Mutating a nanobody against a YCII-related domain protein

The target was a YCII-related domain-containing protein from Pseudomonadota, and the sequence used may represent just one domain of it.

Target sequence: MKFYLCKYIPPRADFLASMTGDEREWMRQHGAFLDELLDRGLIVAHGPVMDPGGGYGLSLYRIADDQDIQAITSQDPIVRNGAGHYEHHPMLHLSVHG

The site was a mostly helical surface bordered by a strand, and the binder was a nanobody (VHH) of 120 residues.

Starting design: EVQLLESGGGEVQPGGSLRLSCAASGFTFSSYFMSWYRQAPGKQREWVSEILAGDIAIYAESVKGRFTISRDNAKNTLYLQMSSLRAEDTAVYYCAKLSKPFGFGDIDHWGQGTLVTVKP

Predicted complex (target, then binder):
């Protein structure tokens, strides 16, 4: 197994305040994409993070050694529609409750 | 049980104004993004406006500058102030609750709707 901290980075710092109707729909689809990965067990947690830079989406991956993290996150509808990008940070270990 | 109850619809002349209200109960109102949708006769339900964390408001392009969404967390009430109304704004307006606390998600509850008619 290998582990990643992934950050979805919005396309601009004021994304929430300046969001279009299309971008709002893509954000809904983004949430559904992560919920599906959570249901399949590819991620163990996800959620929005507030920070001074306008925020980002956090997701914590636990995937098989032969899986490609970039191939997974590139399927996110909000990225496919050109709104933002992912950072992928390899983790040495991931401890979860239970 | 989640309940959403819209009010304030009615008939109005072009250029007129209306204020819609949505009384919410059965959940922690302040923890959820809330939305307005509308459905004109013979059309699909369409998104109108949404209020996010910190009372950030976002709008469909067709209503920007004419409609104002707001909320009163002490009264568990969502509002839509509509002004400069046009015939194409005629629709049943629905209050909607998003499924995720502080997040975008599917709509998990709808109100019954309130009819707004802008006379020709």
């Amino acid at each position: 197994m290998k582990f990643y901290l992934c950050k979805y980075i919005p396309p601009r710092a004021d994304f929430l305040a300046s969001m279009t109707g299309d971008e709002r729909e893509w954000m809904r689809q983004h949430g559904a994409f992560l919920d599906e990965l959570l249901d399949r067990g590819l991620i163990v947690a996800h959620g929005p993070v507030m920070d001074p830079g306008g925020g980002y989406g956090l997701s914590l991956y636990r995937i098989a050694d032969d899986q490609d993290i970039q191939a997974i996150t590139s399927q996110d509808p909000i990225v496919r529609n050109g709104a933002g990008h992912y950072e992928h940070h390899p983790m040495l270990h991931l401890s979860v409750h239970g | 049980e989640v309940q959403l109850l819209e009010s304030g619809g009615g008939e109005v002349q072009p250029g007129g104004s209306l204020r819609l209200s949505c009384a919410a109960s059965g959940f922690t109102f302040s923890s959820y993004f809330m939305s307005w949708y509308r459905q004109a006769p013979g059309k699909q339900r369409e998104w109108v406006s949404e209020i996010l964390a910190g009372d950030i408001a976002i709008y469909a392009e067709s209503v920007k500058g004419r409609f104002t969404i707001s909320r009163d967390n002490a009264k568990n009430t969502l509002y839509l102030q509509m002004s400069s109304l046009r015939a194409e704004d005629t629709a049943v307006y629905y209050c909607a609750k998003l499924s995720k606390p502080f997040g975008f998600g599917d709509i998990d509850h709808w109100g019954q709707g309130t009819l707004v008619t802008v006379k020709p």

Residues were numbered sequentially along each chain, without an antibody numbering scheme. The target offered nonpolar side chains at Leu16, Ala17, Met19 and Met27, positive charges at Arg24 and Arg28, and a negative charge at Asp35. Every statement about binding came from a prediction of the interface, so structures and outcomes alike were computed, not measured. Each step mutated the working design, meaning the best nanobody so far, and was compared with it.

Step 1. The binder received glutamate in place of Lys100 and valine in place of Gly105, both in CDR3. Lys100 had formed a salt bridge with target Asp35, and Gly105 had grazed target Arg28. The variant was expected to be a much weaker binder and was dropped. It could not be placed reliably on the target. Repulsion between glutamate and Asp35 was a plausible cause, although valine may also have strained the loop.

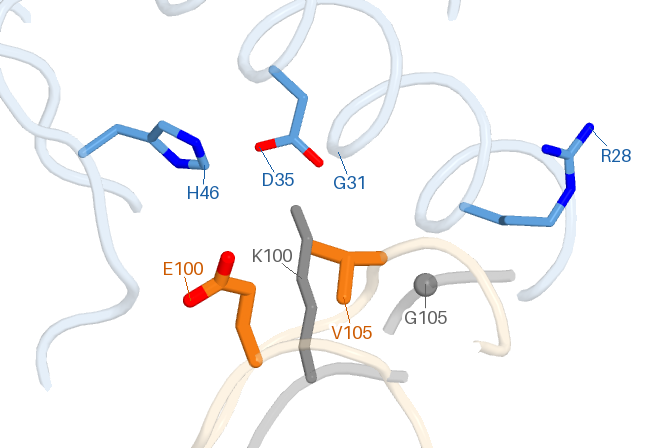
Glutamate at 100 and valine at 105 near target Arg28 and Asp35, with old side chains in gray, new ones in orange and target residues in blue. These views use one predicted model apiece and draw its polar contacts as dashes; some don't hold up in repeat predictions, and the text doesn't count them.

Step 2. Tryptophan went in place of Leu52, methionine in place of Ile56 and tyrosine in place of Ile107. The first two, in CDR2, had rested against target Leu16, with Ile56 also reaching Ala17, while Ile107 had only brushed target Arg24. The calculation strongly disfavored the set, and it was discarded. No dependable complex emerged, perhaps because the larger side chains crowded the interface.

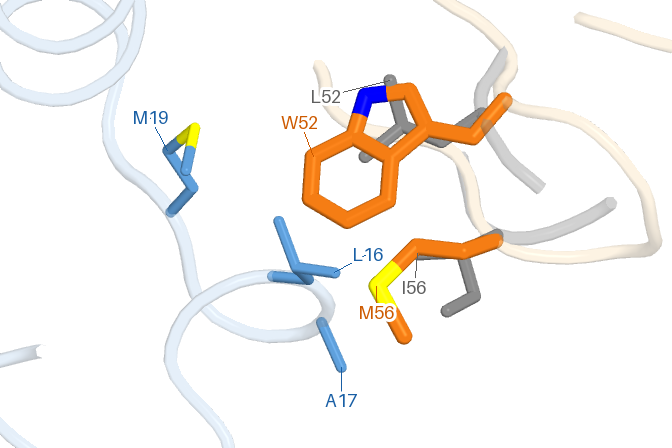
Methionine at 56 and tryptophan at 52, overlaid on the earlier pose beside target Leu16, Ala17 and Met19.

Step 3. This step put aspartate in place of Ser35, tyrosine in place of Glu50 and aspartate in place of Phe102. Glu50 in CDR2 had made a salt bridge with target Arg24, while Ser35 and Phe102 had lightly touched target Arg24 and Pro48, respectively. The mutations were predicted to impair binding severely and were not kept. The binding geometry was uncertain. Loss of the salt bridge was a likely contributor, which the new acid at binder position 35 apparently did not offset.

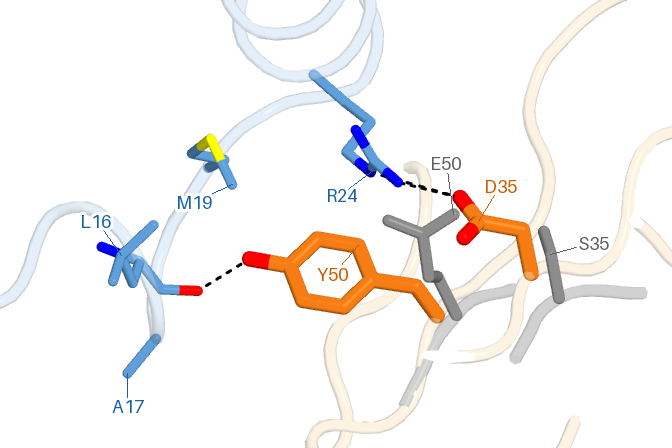
Tyrosine at 50 and aspartate at 35, with target Leu16, Met19 and Arg24.

Step 4. CDR2 took tyrosine in place of Glu50, tyrosine in place of Leu52 and leucine in place of Ile56. Glu50 had paired with target Arg24, and the other two had covered target Leu16. A much weaker binder was expected, so the working design stood. With no trustworthy pose, the cause was unclear, though this variant again lacked the acidic partner for Arg24.

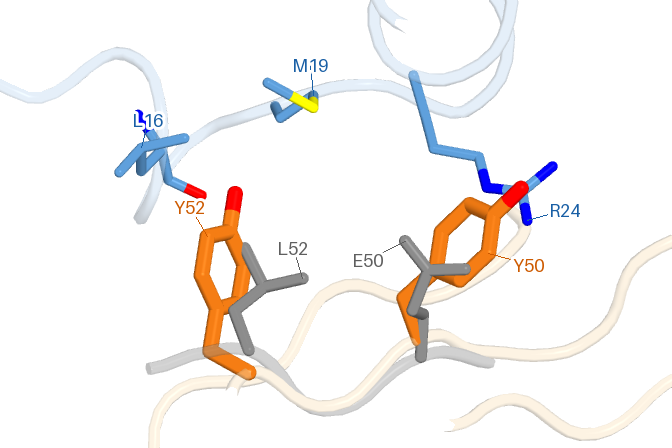
Tyrosines at 50 and 52, superimposed on the earlier pose near target Leu16, Met19 and Arg24.

Step 5. The mutations were histidine in place of Leu52, glycine in place of Lys100 and glycine in place of Asp106. Leu52 had contacted target Leu16, while Lys100 and Asp106 had formed salt bridges with target Asp35 and Arg28. The variant was heavily disfavored by the calculation and set aside. It found no well-defined position. The glycines removed both charge pairs and may also have made CDR3 too flexible.

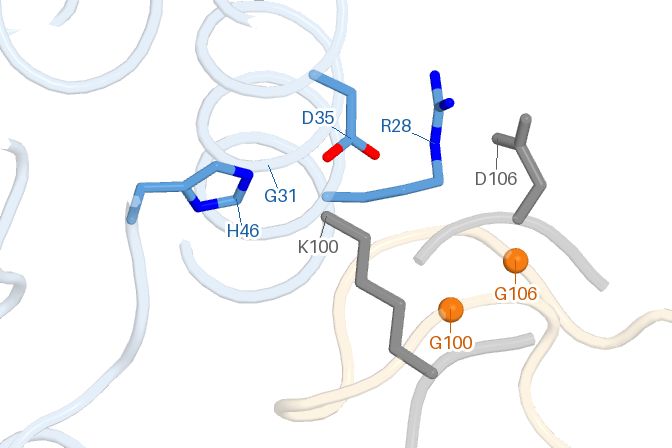
Glycines at 100 and 106, with target Arg28, Gly31, Asp35 and His46.

Step 6. The binder received tyrosine in place of Ile58 in CDR2 and lysine in place of Ser99 in CDR3. Ile58 had lain against target Met19 and Arg24, whereas Ser99 had made no consistent contact. The pair was predicted to improve binding and entered the working design. Tyr58 kept the packing and added a hydrogen bond to the backbone of target Leu16, while Lys99 made no lasting contact. Target Arg24 lost its hydrogen bond with binder Tyr37 and its packing with binder Phe104. Tyrosine, combining a broad ring with a polar tip, was the likelier source of the gain, but it was not tested alone.

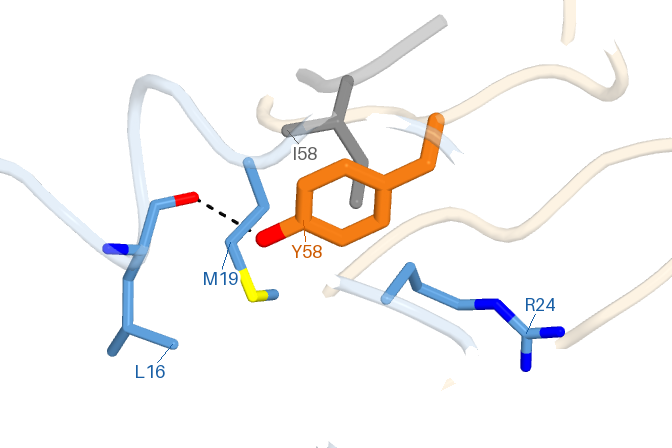
Tyrosine in place of Ile58, with target Leu16, Met19 and Arg24.

Step 7. Arginine went in place of Tyr58, alanine in place of Lys100 and alanine in place of Gly105. Tyr58 had engaged target Leu16, Met19 and Arg24, Lys100 had paired with target Asp35, and Gly105 had skimmed target Arg28 and Ala32. The result was expected to be a far weaker binder and was rejected. No reliable pose was obtained. Arginine may have been repelled by target Arg24, and alanine could not pair with Asp35.

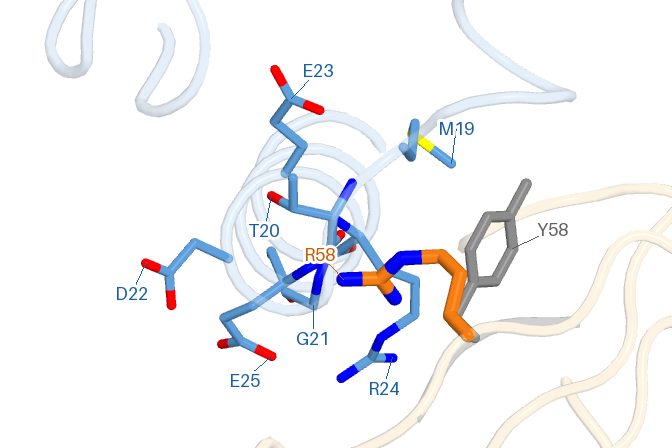
Arginine at 58, overlaid on the earlier pose along target Met19 through Glu25.

Step 8. This variant carried arginine in place of Tyr58, serine in place of Tyr59 and tyrosine in place of Phe104. Tyr58 had held the same contacts, Tyr59 had grazed target Gly21, and Phe104 in CDR3 had nestled among target Leu16, Met19 and Met27. The calculation strongly disfavored it, leaving the working design unchanged. Its placement was unresolved. Besides the charge at 58, a hydroxyl pushed into a nonpolar patch could have been costly.

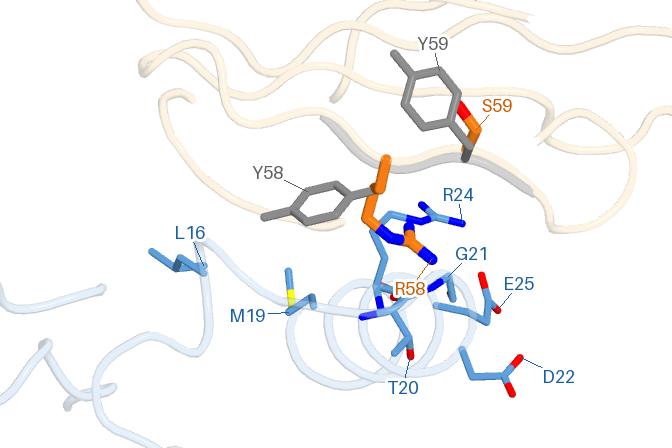
Arginine at 58 and serine at 59, superimposed on the earlier pose near target Met19, Gly21 and Arg24.

Step 9. The mutations were leucine in place of Gly54, arginine in place of Lys100 and asparagine in place of Asp106. Gly54 had no regular partner, while Lys100 and Asp106 had made salt bridges with target Asp35 and Arg28. This was expected to be a stronger binder, and all three were carried forward. Arg100 preserved the bridge to Asp35, Asn106 lay against target Ala32 without the bridge to Arg28, and Leu54 made no steady contact. Arginine's broad guanidinium group may have suited the carboxylate better, but the contacts did not clearly explain the gain.

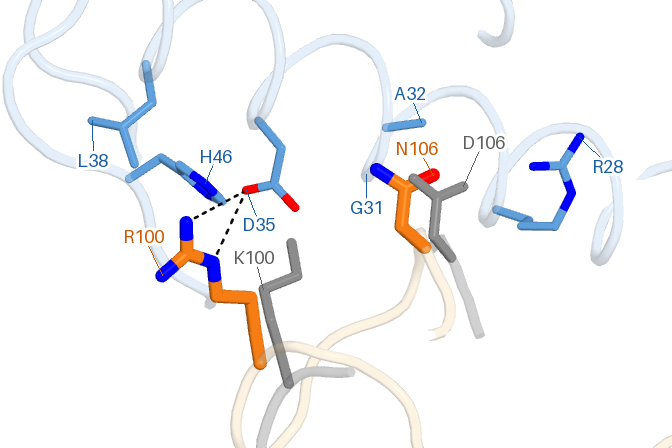
Arginine at 100 and asparagine at 106, with target Arg28, Ala32 and Asp35.

Step 10. The binder took alanine in place of Glu50, histidine in place of Lys99 and valine in place of Phe102. Glu50 had packed and paired with target Arg24, and the others had marginally touched target Asp35 and Pro48. The set was predicted to impair binding greatly and was dropped. No convincing complex formed in the model. As in steps 3 and 4, the missing glutamate was a likely cause, though it was never removed alone.

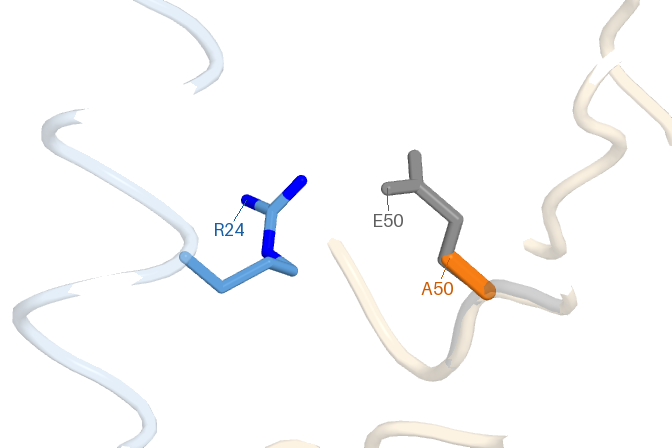
Alanine in place of Glu50, overlaid on the earlier pose beside target Arg24.

Step 11. Isoleucine went in place of Ser31, asparagine in place of Tyr58 and alanine in place of Lys99. Ser31 in CDR1 had no stable contact, Tyr58 had bonded to target Leu16 while covering Met19 and Arg24, and Lys99 had brushed target Asp35. The calculation disfavored the variant by a wide margin, and it was not kept. Asn58 hydrogen-bonded to the backbone of target Leu16 and Met19 and still packed against Met19. Binder Ser35 and Tyr37 gained hydrogen bonds to target Arg24, but neither Asn58 nor Glu50 packed against it. The added polar contacts may not have compensated for the missing ring.

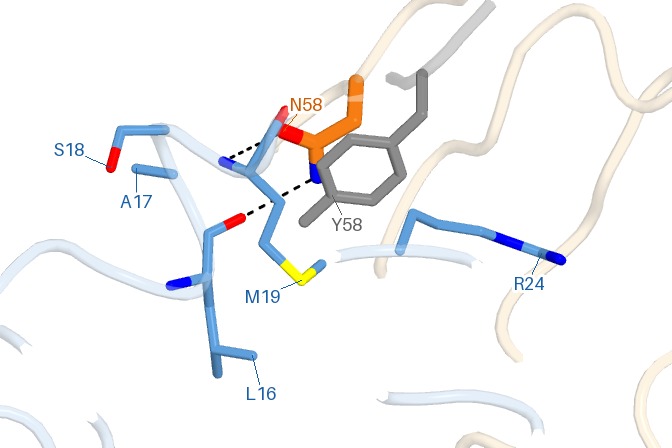
Asparagine in place of Tyr58, with target Leu16, Ser18, Met19 and Arg24.

Step 12. Three starting residues returned: isoleucine in place of Tyr58, lysine in place of Arg100 and aspartate in place of Asn106. Tyr58 had contacted target Leu16, Met19 and Arg24, and the other two had met target Asp35 and Ala32. A much weaker binder was expected, and the working design stayed. Lys100 and Asp106 formed their original salt bridges, and Ile58 packed as before but could not hydrogen-bond through its side chain. Regaining the bridge to target Arg28 apparently counted for less than what was given up.

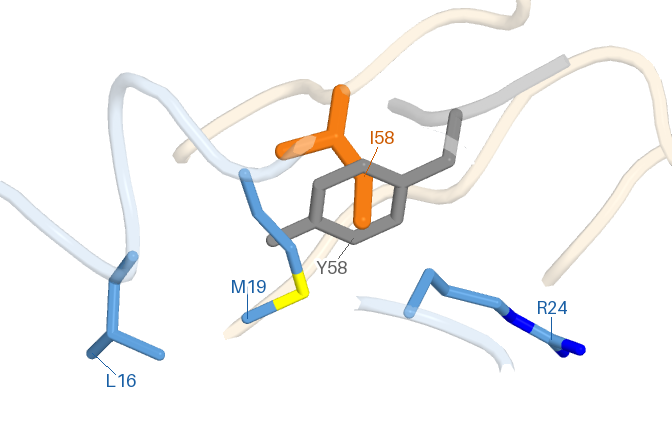
Isoleucine in place of Tyr58, with target Leu16, Met19 and Arg24.

Step 13. This step put isoleucine in place of Tyr58, serine in place of Lys99 and lysine in place of Arg100. Tyr58 had bonded to the backbone of target Leu16, while Lys99 had grazed target Asp35 and Arg100 had paired with it. These mutations were predicted to impair binding sharply and were discarded. Lys100 kept the salt bridge, but the backbone bond vanished again. Binder Tyr37, Trp47 and Leu52 regained contacts with target Arg24, Gly21 and Leu16. Together with step 12, this suggested that Tyr58, Arg100 or both mattered.

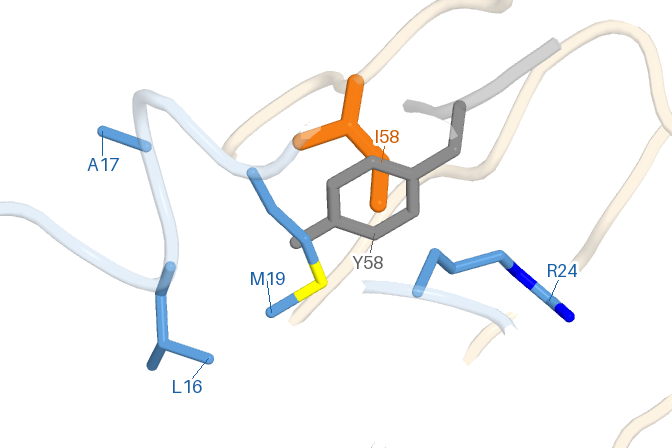
Isoleucine at 58 beside target Leu16, Ala17, Met19 and Arg24.

Step 14. CDR3 received tyrosine in place of Arg100 and leucine in place of Phe102. Arg100 had bridged to target Asp35, and Phe102 had just reached target Pro48. The pair was strongly disfavored by the calculation and left behind. The model gave no secure placement, plausibly because Asp35 had lost its charged partner.

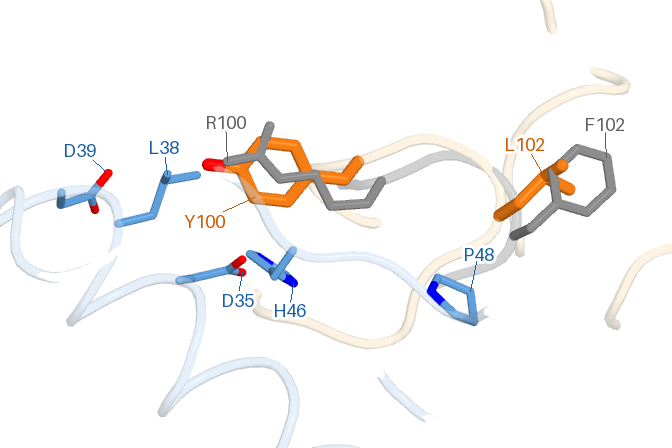
Tyrosine at 100 and leucine at 102, with target Asp35, Leu38, His46 and Pro48.

Step 15. Valine went in place of Arg100 and methionine in place of Phe104. Arg100 had paired with target Asp35, and Phe104 had sat against target Leu16, Met19 and Met27. The variant was expected to be a far weaker binder and was not adopted. Its pose was uncertain. Valine could not form a salt bridge, and flexible methionine may have filled the nonpolar patch less well than a rigid ring.

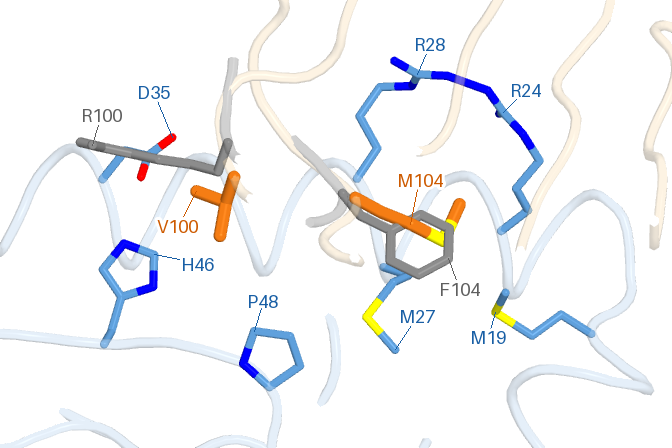
Methionine at 104 and valine at 100, with target Met19, Met27 and Asp35.

Step 16. The binder received phenylalanine in place of Ala53, proline in place of Leu98 and tyrosine in place of Phe102. Ala53 and Leu98 had made no persistent contact, and Phe102 had lightly touched target Pro48. The calculation favored the variant, which became the working design. Phe53 and Pro98 also lacked steady contacts, and Tyr102 still only grazed Pro48. Elsewhere, binder Tyr58 gained hydrogen bonds to the backbone of target Ser18 and Met19, and binder Asn106 to that of target Arg28. Glu50 lost its packing against target Arg24 but kept the salt bridge. The benefit was probably indirect, perhaps through proline restraining CDR3, though no single mutation could be credited.

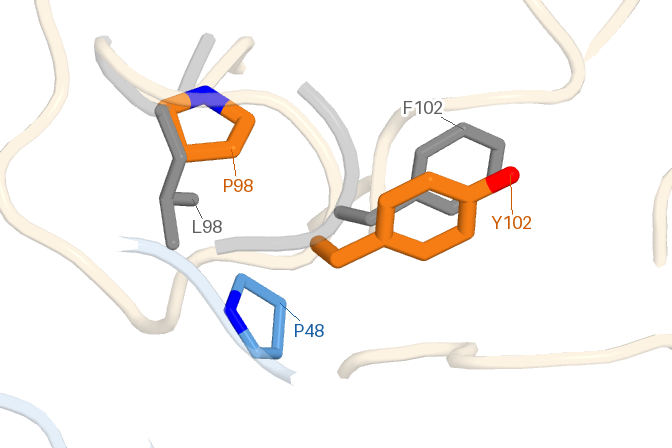
Tyrosine at 102 and proline at 98, with target Pro48.

The design from step 16 was the best overall. It was expected to be a much stronger binder than the starting nanobody, and its interface was modelled with confidence. It carried Phe53, Leu54, Tyr58, Pro98, Lys99, Arg100, Tyr102 and Asn106.

Final design: EVQLLESGGGEVQPGGSLRLSCAASGFTFSSYFMSWYRQAPGKQREWVSEILFLDIAYYAESVKGRFTISRDNAKNTLYLQMSSLRAEDTAVYYCAKPKRPYGFGNIDHWGQGTLVTVKP

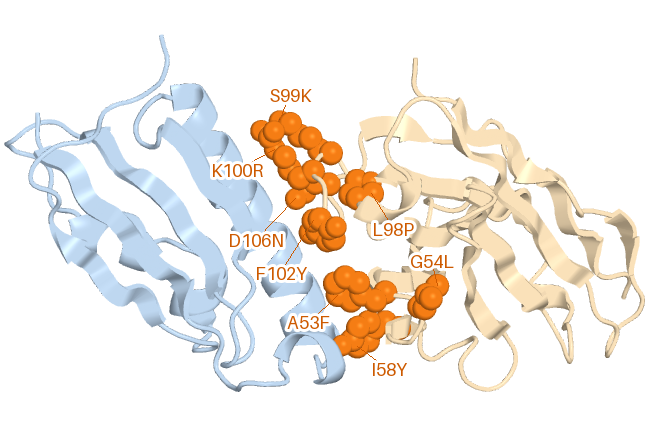
The whole final complex, with the target in pale blue, the binder in pale orange and side chains that differ from the start as orange spheres.

The predictions favored a binder that gripped this target mainly through CDR2 and CDR3, although mutations always came in groups and individual roles remained inferences. In CDR2, they favored glutamate at 50 opposite target Arg24, and tyrosine at 58 to combine packing with hydrogen bonds to the target backbone at Leu16, Ser18 and Met19. Framework Trp47 supported these by lying against target Arg24, and Ile56 covered target Ala17. In CDR3, they favored a positive side chain at 100, preferably arginine, for target Asp35, and phenylalanine at 104 for target Leu16, Met19 and Met27. Neutral, polar asparagine at 106 served target Arg28 without a salt bridge. The calculation disfavored combinations that removed the charge at 50 or 100, replaced the ring at 58, substituted tyrosine or methionine at 104, or put an aromatic side chain at 52.